# Tuning an antibody against a HipA N-terminal subdomain protein

The starting design is an antibody Fv modelled against a HipA N-terminal subdomain 1 domain-containing protein from Gammaproteobacteria. It sits across the target's strands and C-terminal tail. All structures and outcomes here are computed predictions, plausible but untested by experiment.

Target: MSEVLAVANVFMSGQLAGQLTRCKTTYTFQYDKDYISNKGIPLSYSLPLQHQTFSNDALFPYFTGLLSEGWLLDLQSKTQHIDKNDAFTLLVKNGHDLAGAITIELSNLPEKIR

Starting design: VH: QVQLQESGPGLVKPSETLSLTCTVSGFSVRDNALHWVRQAPGKGLEWLGVISLMELTSYNTPFTSRLTISVDTSKNQFSLKLSSVTAADTAVYYCARLDDNSLDHWGQGTLVTVSS VL: EIVLTQSPDFQSVTPKEKVTITCRASQSVNSRFHWYQQKPDQSPKLLIKHASTLESGIPSRFSGSGSGTDFTLTINSLEAEDAATYYCQQSIRLQYTFGQGTKLEIK

Predicted structure:
Amino acid sequence: MSEVLAVANVFMSGQLAGQLTRCKTTYTFQYDKDYISNKGIPLSYSLPLQHQTFSNDALFPYFTGLLSEGWLLDLQSKTQHIDKNDAFTLLVKNGHDLAGAITIELSNLPEKIR
Amino acid sequence: QVQLQESGPGLVKPSETLSLTCTVSGFSVRDNALHWVRQAPGKGLEWLGVISLMELTSYNTPFTSRLTISVDTSKNQFSLKLSSVTAADTAVYYCARLDDNSLDHWGQGTLVTVSS
Amino acid sequence: EIVLTQSPDFQSVTPKEKVTITCRASQSVNSRFHWYQQKPDQSPKLLIKHASTLESGIPSRFSGSGSGTDFTLTINSLEAEDAATYYCQQSIRLQYTFGQGTKLEIK
């Protein structure tokens, strides 16, 4: 696994669904064990419920789809001093203002596997 | 061995800015988030905020307009600034390391008194 | 905001007795829940992480249980050095919150 740069907790309808991790060259996502045990709704057809970590060279399309667009994205980028191409940072900074049932909050390190 | 140590002026005048530094050793500021927690005399613990690995911050709601947490990677230090202080800001201020989703190491704490 | 309510606020206990402290969360925190000990004039010390995992160096007389909203800290045979204030804390949501504390004294 490449060097971890940031971790975010992803909540579906107030329930912790999993952790999205930004690494130097990749992104990973791992569902929370309790979310799987409680038969939570998968985030996306491309992110089915499984215990194994997902890995991708770019931010998963599901998450990029949560971002604001147009004038709101430009406003967020300008007022928050975040490059509008820095999708992960925008997602975390605006994680309580996302549409629908998803919220995203900063976390600092992946939880140890138990 | 992991150590954290808070430092700064013990006395701050009302309306001024409280400024503290947390110097860490045994880990890098790049590897762990740092949280600030305070405790008014005789009271419980109050979470103030966090600075993450990417220098992203989150502050407790009543402090969002007054609190700034920052990092100096070259000195392996974290800083806290709290502006426009009043007597209600008198407290022991702690820095604490987040590891494995828990605050596993805390500094010794530093008392800051806000008084004329 | 997730409110943590501890019970009792204060307890005077005899050495060697079993002590139970409870903490209730206003909404589920799963097992992202921790206990800290604070002795007089000292900084807080992590005792139990993730509801039930004993931190390294903590005596085995301490244990924790629960998940979701109801959590318990147990000291199976109280020692004099356990006189302290105990805090619960949740870490499922930023704006971490602590319980109001439970002070244990030795009779």
């Amino acid at each position: 696994m490449s060097e971890v740069l940031a971790v975010a907790n992803v909540f579906m309808s107030g329930q912790l669904a999993g952790q999205l991790t930004r690494c130097k060259t990749t992104y990973t996502f791992q569902y929370d064990k309790d979310y799987i045990s409680n038969k939570g709704i998968p985030l996306s057809y491309s992110l089915p419920l499984q215990h194994q970590t997902f890995s991708n060279d770019a931010l998963f399309p599901y998450f990029t789809g949560l971002l604001s667009e147009g004038w709101l994205l430009d406003l967020q980028s300008k007022t928050q001093h975040i490059d509008k191409n820095d999708a992960f940072t925008l997602l975390v900074k605006n994680g309580h203002d996302l549409a629908g049932a998803i919220t995203i909050e900063l976390s600092n390190l992946p939880e140890k596997i138990r | 061995q992991v150590q954290l140590q808070e430092s700064g002026p013990g006395l701050v005048k009302p309306s001024e800015t409280l400024s503290l530094t947390c110097t860490v050793s045994g880990f890098s500021v790049r590897d762990n988030a740092l949280h600030w927690v305070r405790q008014a005399p005789g009271k419980g613990l109050e979470w103030l905020g966090v600075i993450s690995l990417m220098e992203l911050t989150s502050y407790n709601t009543p402090f969002t307009s007054r609190l700034t947490i920052s990092v100096d990677t070259s000195k392996n230090q974290f800083s806290l600034k709290l502006s426009s202080v009043t007597a209600a800001d008198t407290a022991v201020y702690y820095c604490a390391r987040l590891d494995d989703n828990s605050l596993d190491h805390w500094g010794q704490g530093t008392l800051v008194t806000v008084s004329s | 905001e997730i409110v943590l309510t501890q019970s009792p606020d204060f307890q005077s206990v005899t050495p060697k007795e079993k002590v139970t402290i409870t903490c209730r969360a206003s909404q589920s925190v799963n097992s992202r829940f921790h206990w800290y000990q604070q002795k007089p004039d000292q900084s807080p010390k992590l005792l139990i992480k993730h509801a039930s995992t004993l931190e390294s160096g903590i005596p085995s007389r301490f244990s924790g249980s629960g998940s979701g909203t109801d959590f318990t800290l147990t000291i199976n045979s109280l020692e004099a050095e356990d006189a302290a204030t105990y805090y619960c804390q949740q870490s499922i949501r930023l704006q971490y919150t602590f319980g109001q504390g439970t002070k244990l004294e030795i009779k």

Numbering runs sequentially along each chain. Heavy L53 and M54 rest on target L5, while heavy S52, heavy L56 and light L94 gather around target L106. Elsewhere, charges pair up: light R32 with target D32 and E111, light R93 with target E105, and heavy D100 with target R114.

Each variant builds on the current lead, initially this design, and only improvements carry forward.

## Light R32->N/H50->W

Is the light R32->N/H50->W variant worse at binding than the current lead? Yes, it is predicted to be far worse.

Asparagine removes the charge behind light R32's salt bridges, while tryptophan replaces a histidine that hydrogen-bonds to target R114. No reliable pose emerges, and this pairing cannot separate the two effects.

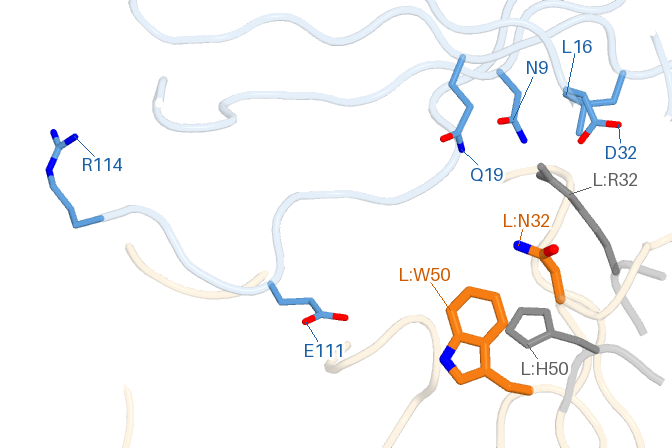
Light R32->N/H50->W near target D32, E111 and R114, with old side chains gray, new ones orange and target residues blue. Only one of the repeated predictions is pictured each time, with dashes for its possible hydrogen bonds; the description keeps to bonds found in a majority of the models.

## Heavy L53->P

Should heavy L53->P be avoided in the current lead? Yes, predicted binding drops sharply.

The leucine lies against target L5. Proline is shorter and restricts the backbone, which CDR-H2 may not accommodate in this particular design, though the variant's placement is too uncertain to tell.

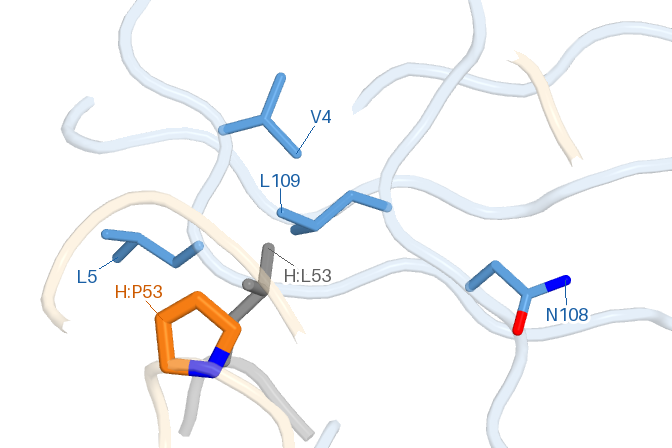
Heavy L53->P near target V4 and L5.

## Heavy S52->Y

In what direction, if any, would heavy S52->Y move binding? Downward, the model predicts.

The small serine sits against target L106. A tyrosine ring could crowd that spot, but there is no dependable structure to confirm a clash.

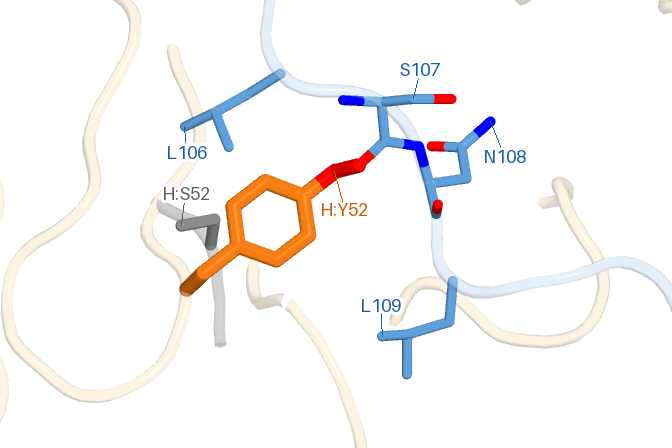
Heavy S52->Y beside target L106 through L109.

## Heavy D100->W

If the current lead acquires heavy D100->W, which way does predicted binding move? Downward, most likely.

This CDR-H3 aspartate touches target K112 and forms a salt bridge with target R114. Tryptophan's contacts are unresolved, but giving up an acid beside this basic stretch is a plausible cost.

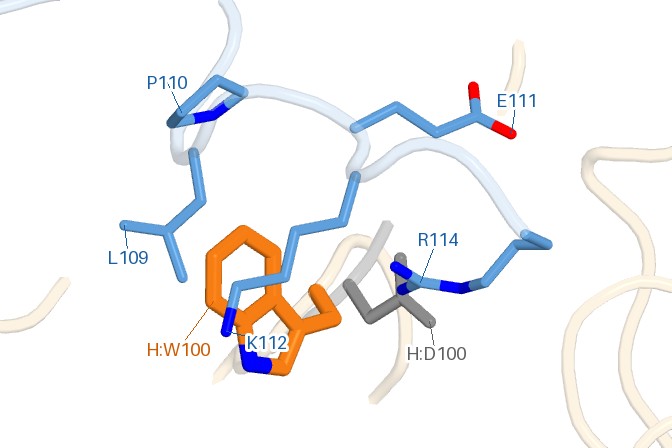
Heavy D100->W near target K112 and R114.

## Heavy D99->S/light R32->N

If we make heavy D99->S/light R32->N, do we lose affinity? Yes, computed affinity falls steeply.

Heavy D99 only grazes target L109 and K112, whereas light R32 pairs with target D32 and E111. The arginine is the likelier loss, although neither replacement is isolated and the variant has no trustworthy pose.

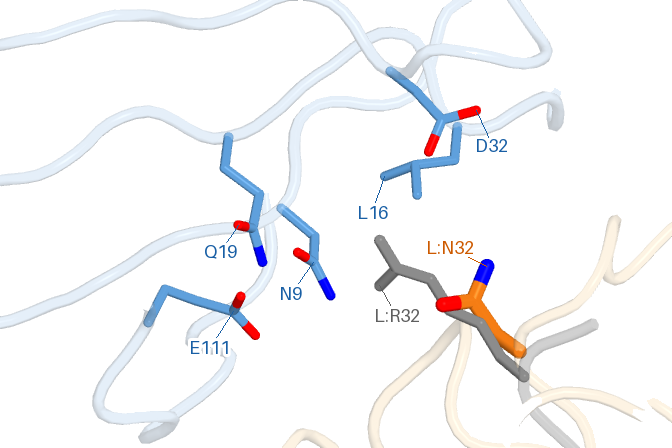
Light R32->N near target L16, D32 and E111.

## Heavy S52->P

Is the heavy S52->P variant a worse binder than the current lead? Yes, it is expected to be worse.

Proline removes the hydroxyl and backbone NH of the serine beside target L106. Its placement is unclear, but with tyrosine also losing ground, the position seems to prefer something small and flexible.

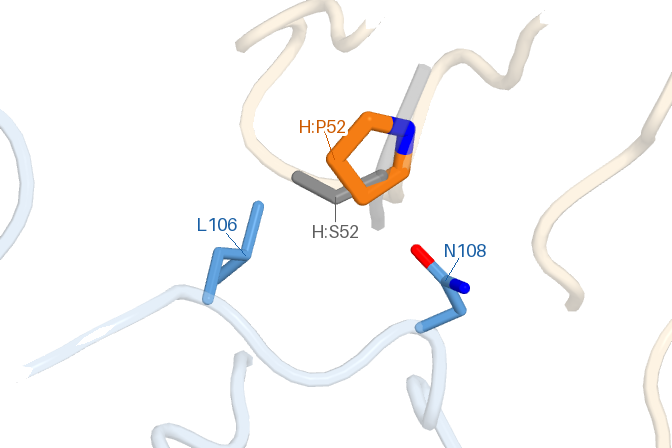
Heavy S52->P beside target L106 and N108.

## Heavy D31->W

Should heavy D31->W be avoided? Yes, modelled binding drops.

This CDR-H1 aspartate merely brushes target L109, and the tryptophan variant cannot be placed reliably. The contacts do not explain the loss.

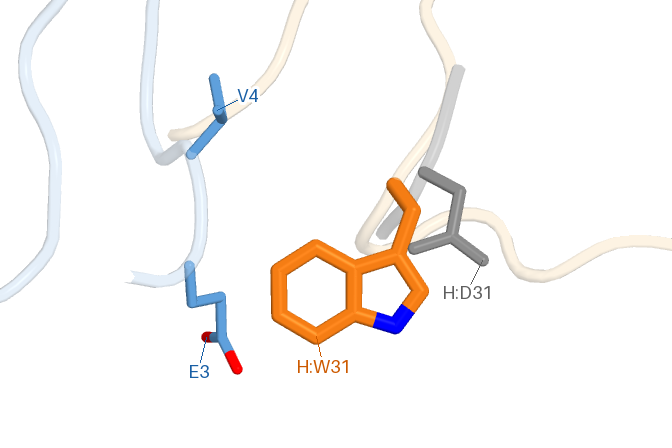
Heavy D31->W near target E3 and V4.

## Heavy M54->Y/light R32->E

Which way, if any, would heavy M54->Y/light R32->E move binding? Far downward, by prediction.

Heavy M54 fits against target L5, A6 and R22, where a rigid ring may sit poorly. Glutamate in place of light R32 would presumably repel target D32 and E111. No convincing pose results, and either replacement could be responsible.

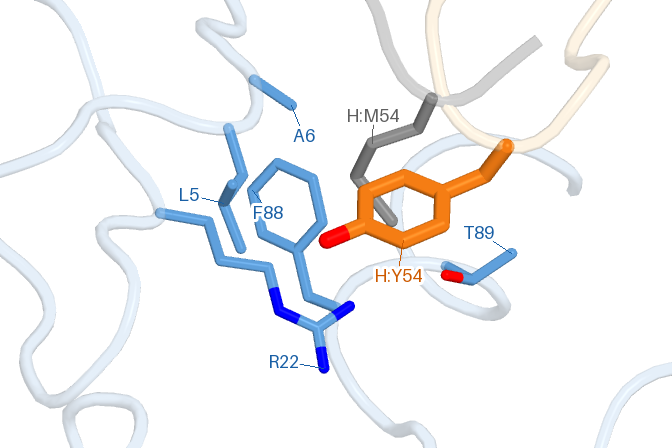
Heavy M54->Y near target L5, A6, R22 and F88.

## Light L94->I

Suppose the current lead acquires light L94->I: where does predicted binding go? Upward, most likely.

Isoleucine keeps leucine's backbone hydrogen bond to target E105 and its contact with target L106, and adds packing against target E105 and S107. Branching closer to the backbone apparently suits the end of this strand. This variant becomes the current lead.

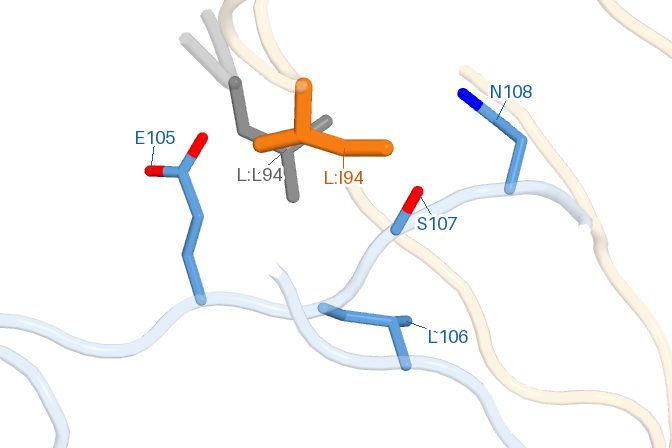
Light L94->I beside target E105, L106 and S107.

## Heavy L98->I/light N30->K

If we make heavy L98->I/light N30->K, do we lose affinity? Yes, predicted affinity falls a long way.

Heavy L98 leans on target N108 and L109, and light N30 on target D34. One replacement reshapes a side chain beside the tail, and the other adds length and charge. Without a credible pose, the cause stays open.

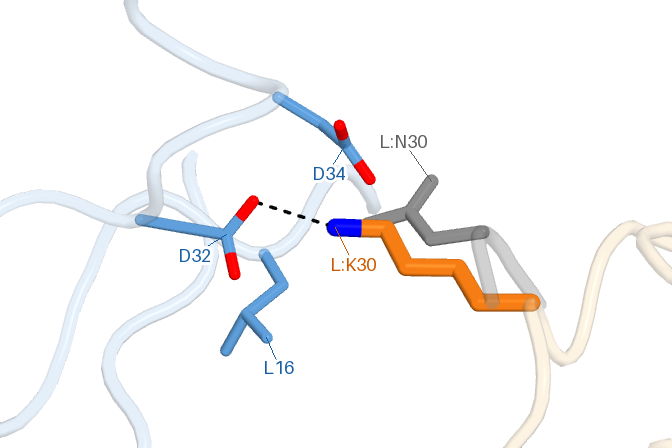
Light N30->K near target D32 and D34.

## Heavy A33->P/L98->G

Is the heavy A33->P/L98->G variant worse at binding than the current lead? No, it is predicted to be better.

Heavy A33 touches target L109, and proline reaches target N108 as well. Meanwhile, glycine gives up heavy L98's contacts with those same residues. Proline may take over the packing while glycine makes room, but the credit belongs to the pair. Both carry forward.

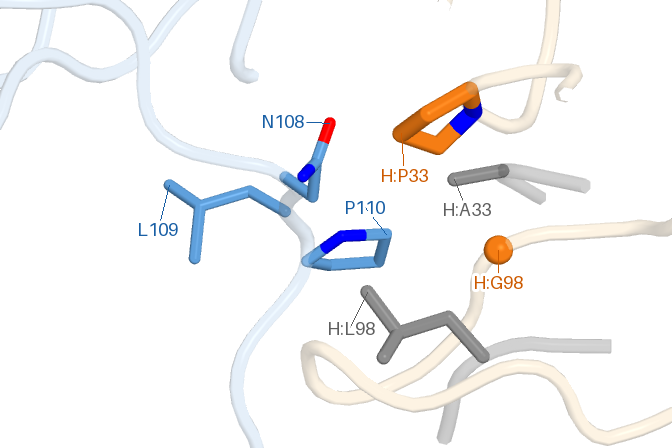
Heavy A33->P/L98->G near target N108, L109 and P110.

## Heavy N32->V/light I92->V

Should heavy N32->V/light I92->V be avoided? Yes, computed binding drops.

Heavy N32 has no lasting target contact, and valine there only skims target L109. Light V92 still meets target L16. Elsewhere, heavy S52 leaves target L106, light N30 leaves target D34, and light K49 nears the like-charged target K112, suggesting an unfavorable shift across the interface.

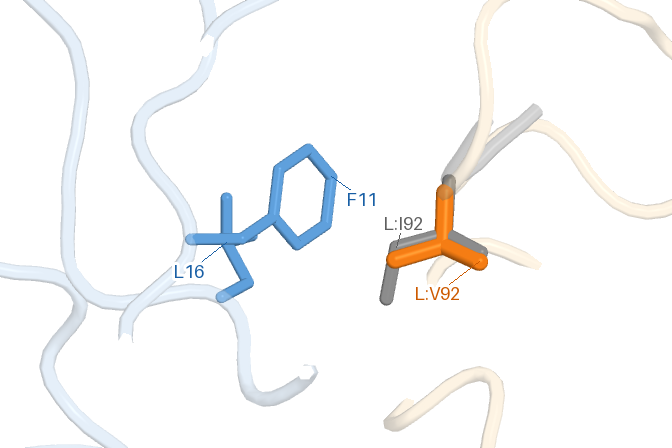
Light I92->V beside target F11 and L16.

## Light N30->K

In what direction would light N30->K alone move binding? Downward, according to the model.

Where asparagine simply rests on target D34, lysine forms salt bridges with target D32 and D34. However, light R32 loses its own bridge to target D32, and light R32 and I92 both come off target L16. The new charge pairs seem to displace more valuable contacts.

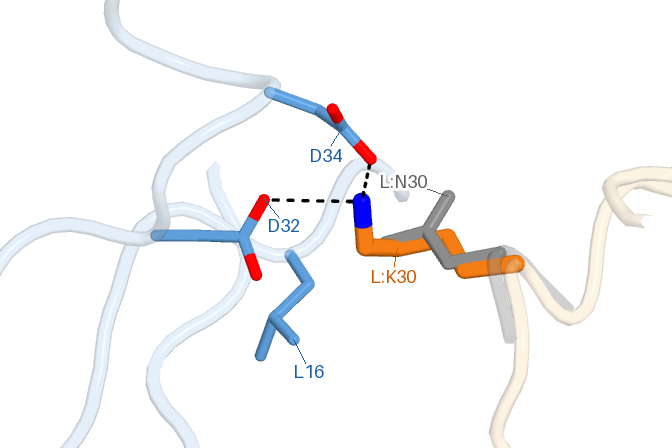
Light N30->K near target L16, D32 and D34.

## Light I92->V

If the current lead acquires only light I92->V, which way does predicted binding move? Most likely downward.

Valine stays on target L16 and gains a backbone hydrogen bond to target N9, while light N30 gains hydrogen bonds to target D32 and D34. Heavy S52 loses target L106. These mixed changes do not clearly explain the decline, though the smaller valine may fill its space less well.

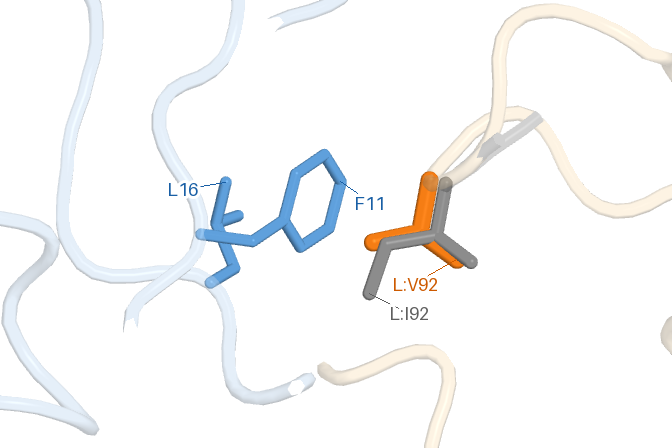
Light I92->V near target F11 and L16.

## Heavy P33->D

If we make heavy P33->D, do we lose affinity? No, predicted affinity is about the same.

Aspartate gives up target N108 but stays against target L109 and hydrogen-bonds to its backbone. That gain may offset packing lost between heavy M54 and target R22, heavy D100 and target K112, and light R32 and target L16. The current lead keeps proline.

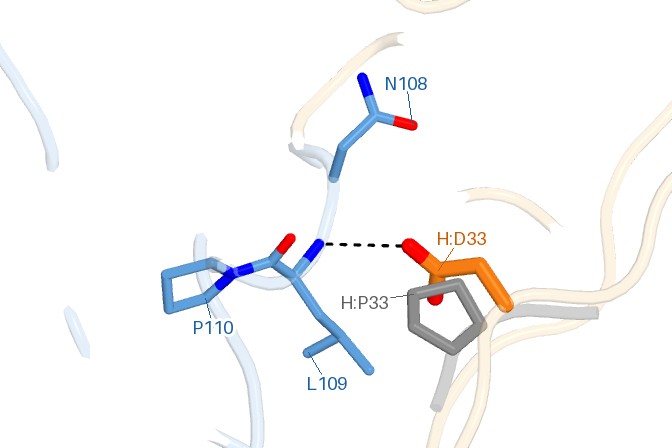
Heavy P33->D beside target N108, L109 and P110.

## Light H50->W

Is the light H50->W variant worse at binding than the current lead? No, it is modelled as roughly equivalent.

Tryptophan loses histidine's hydrogen bond to target R114 but lies against both R114 and E111 of the target, apparently an even trade. Histidine stays. This points toward light R32->N as the trouble in their earlier pairing, though the surrounding design has since changed.

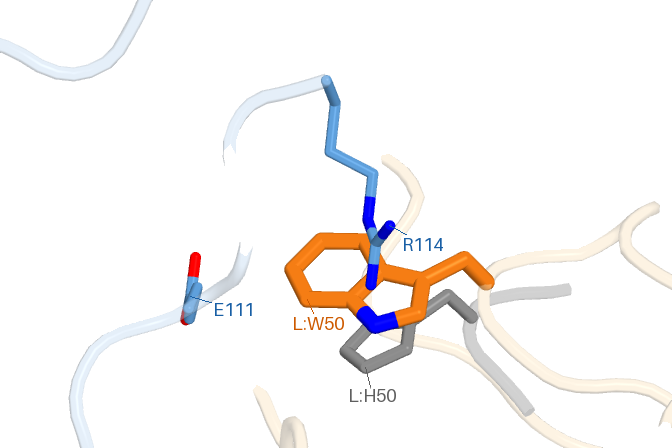
Light H50->W near target E111 and R114.

## Heavy N101->D

Should heavy N101->D be avoided? No, it boosts predicted binding.

Asparagine only brushes the target's tail, whereas aspartate makes a backbone-to-backbone hydrogen bond with target L109. Heavy S102 adds a backbone hydrogen bond to target N108, and heavy M54 and S58 gain packing on target A6 and L106, respectively. Better seating of the heavy loops may outweigh light R32's lost contacts with target L16 and E111. The replacement joins the current lead.

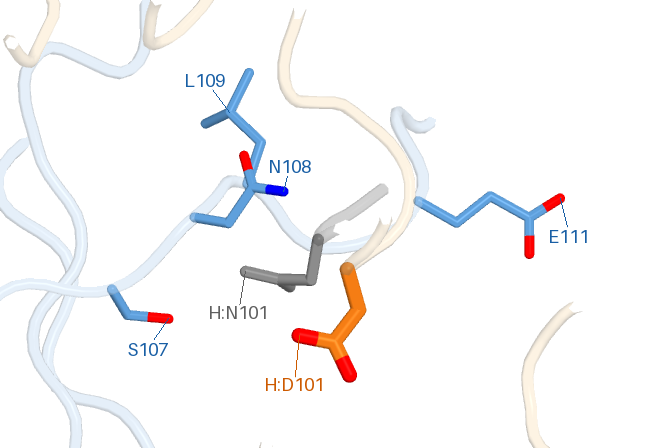
Heavy N101->D near target N108, L109 and E111.

## Heavy L53->P

In what direction, if any, would heavy L53->P move binding now? Upward, the model predicts.

Proline keeps leucine's contact with target L5, while heavy S52 gains packing on target A6 and light I92 a backbone hydrogen bond to target N9. The same replacement is very costly in the starting design, so the intervening changes may have produced a fit that benefits from a stiffer CDR-H2. It is kept.

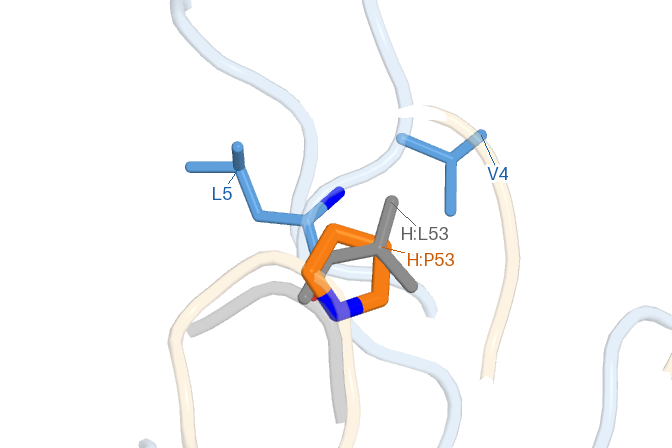
Heavy L53->P beside target V4 and L5.

## What this target wants from a binder

The best design carries heavy A33->P/L53->P/L98->G/N101->D and light L94->I. It is predicted to bind far better than the start, with a confidently modelled interface.

Final design: VH: QVQLQESGPGLVKPSETLSLTCTVSGFSVRDNPLHWVRQAPGKGLEWLGVISPMELTSYNTPFTSRLTISVDTSKNQFSLKLSSVTAADTAVYYCARGDDDSLDHWGQGTLVTVSS VL: EIVLTQSPDFQSVTPKEKVTITCRASQSVNSRFHWYQQKPDQSPKLLIKHASTLESGIPSRFSGSGSGTDFTLTINSLEAEDAATYYCQQSIRIQYTFGQGTKLEIK

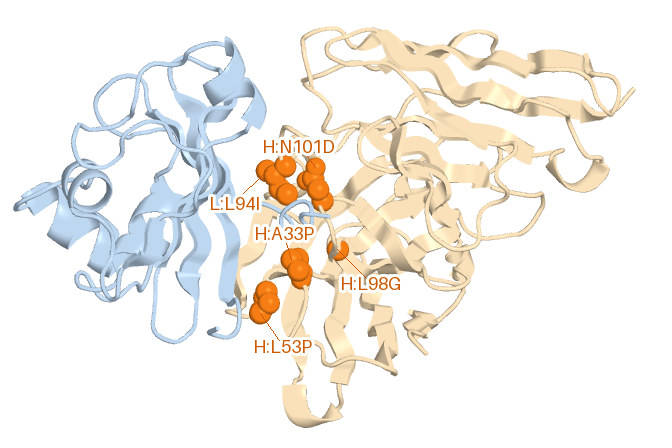
The final complex, with the target pale blue, the binder pale orange and side chains that differ from the start as orange spheres.

The predictions favor closely fitted nonpolar side chains on the target's strands and neighboring helix. Heavy P53 and M54 cover target L5, heavy L56 meets target F88, V92 and L106, light I94 lies along target E105 to S107, and light I92 rests on target L16. Isoleucine is preferred over leucine at light 94 and over valine at light 92.

Along the target's tail, they favor backbone hydrogen bonds and an acidic CDR-H3. Heavy D99, D100, D101 and S102 engage target N108, L109 and K112, including a salt bridge from heavy D99 to target K112. Heavy P33 paired with G98 suits this region, and aspartate serves about as well at heavy 33.

On the light chain, the favored design keeps R32 opposite target D32 and R93 opposite target E105, while light 50 accepts histidine or tryptophan. Every variant replacing light R32 fares far worse, though each also carries another replacement.

The predictions argue against tryptophan at heavy 31 or 100, tyrosine or proline at heavy 52, and lysine at light 30 despite its salt bridges. Proline at heavy 53 depends on context: it is disfavored in the starting design and favored once the other retained replacements are in place.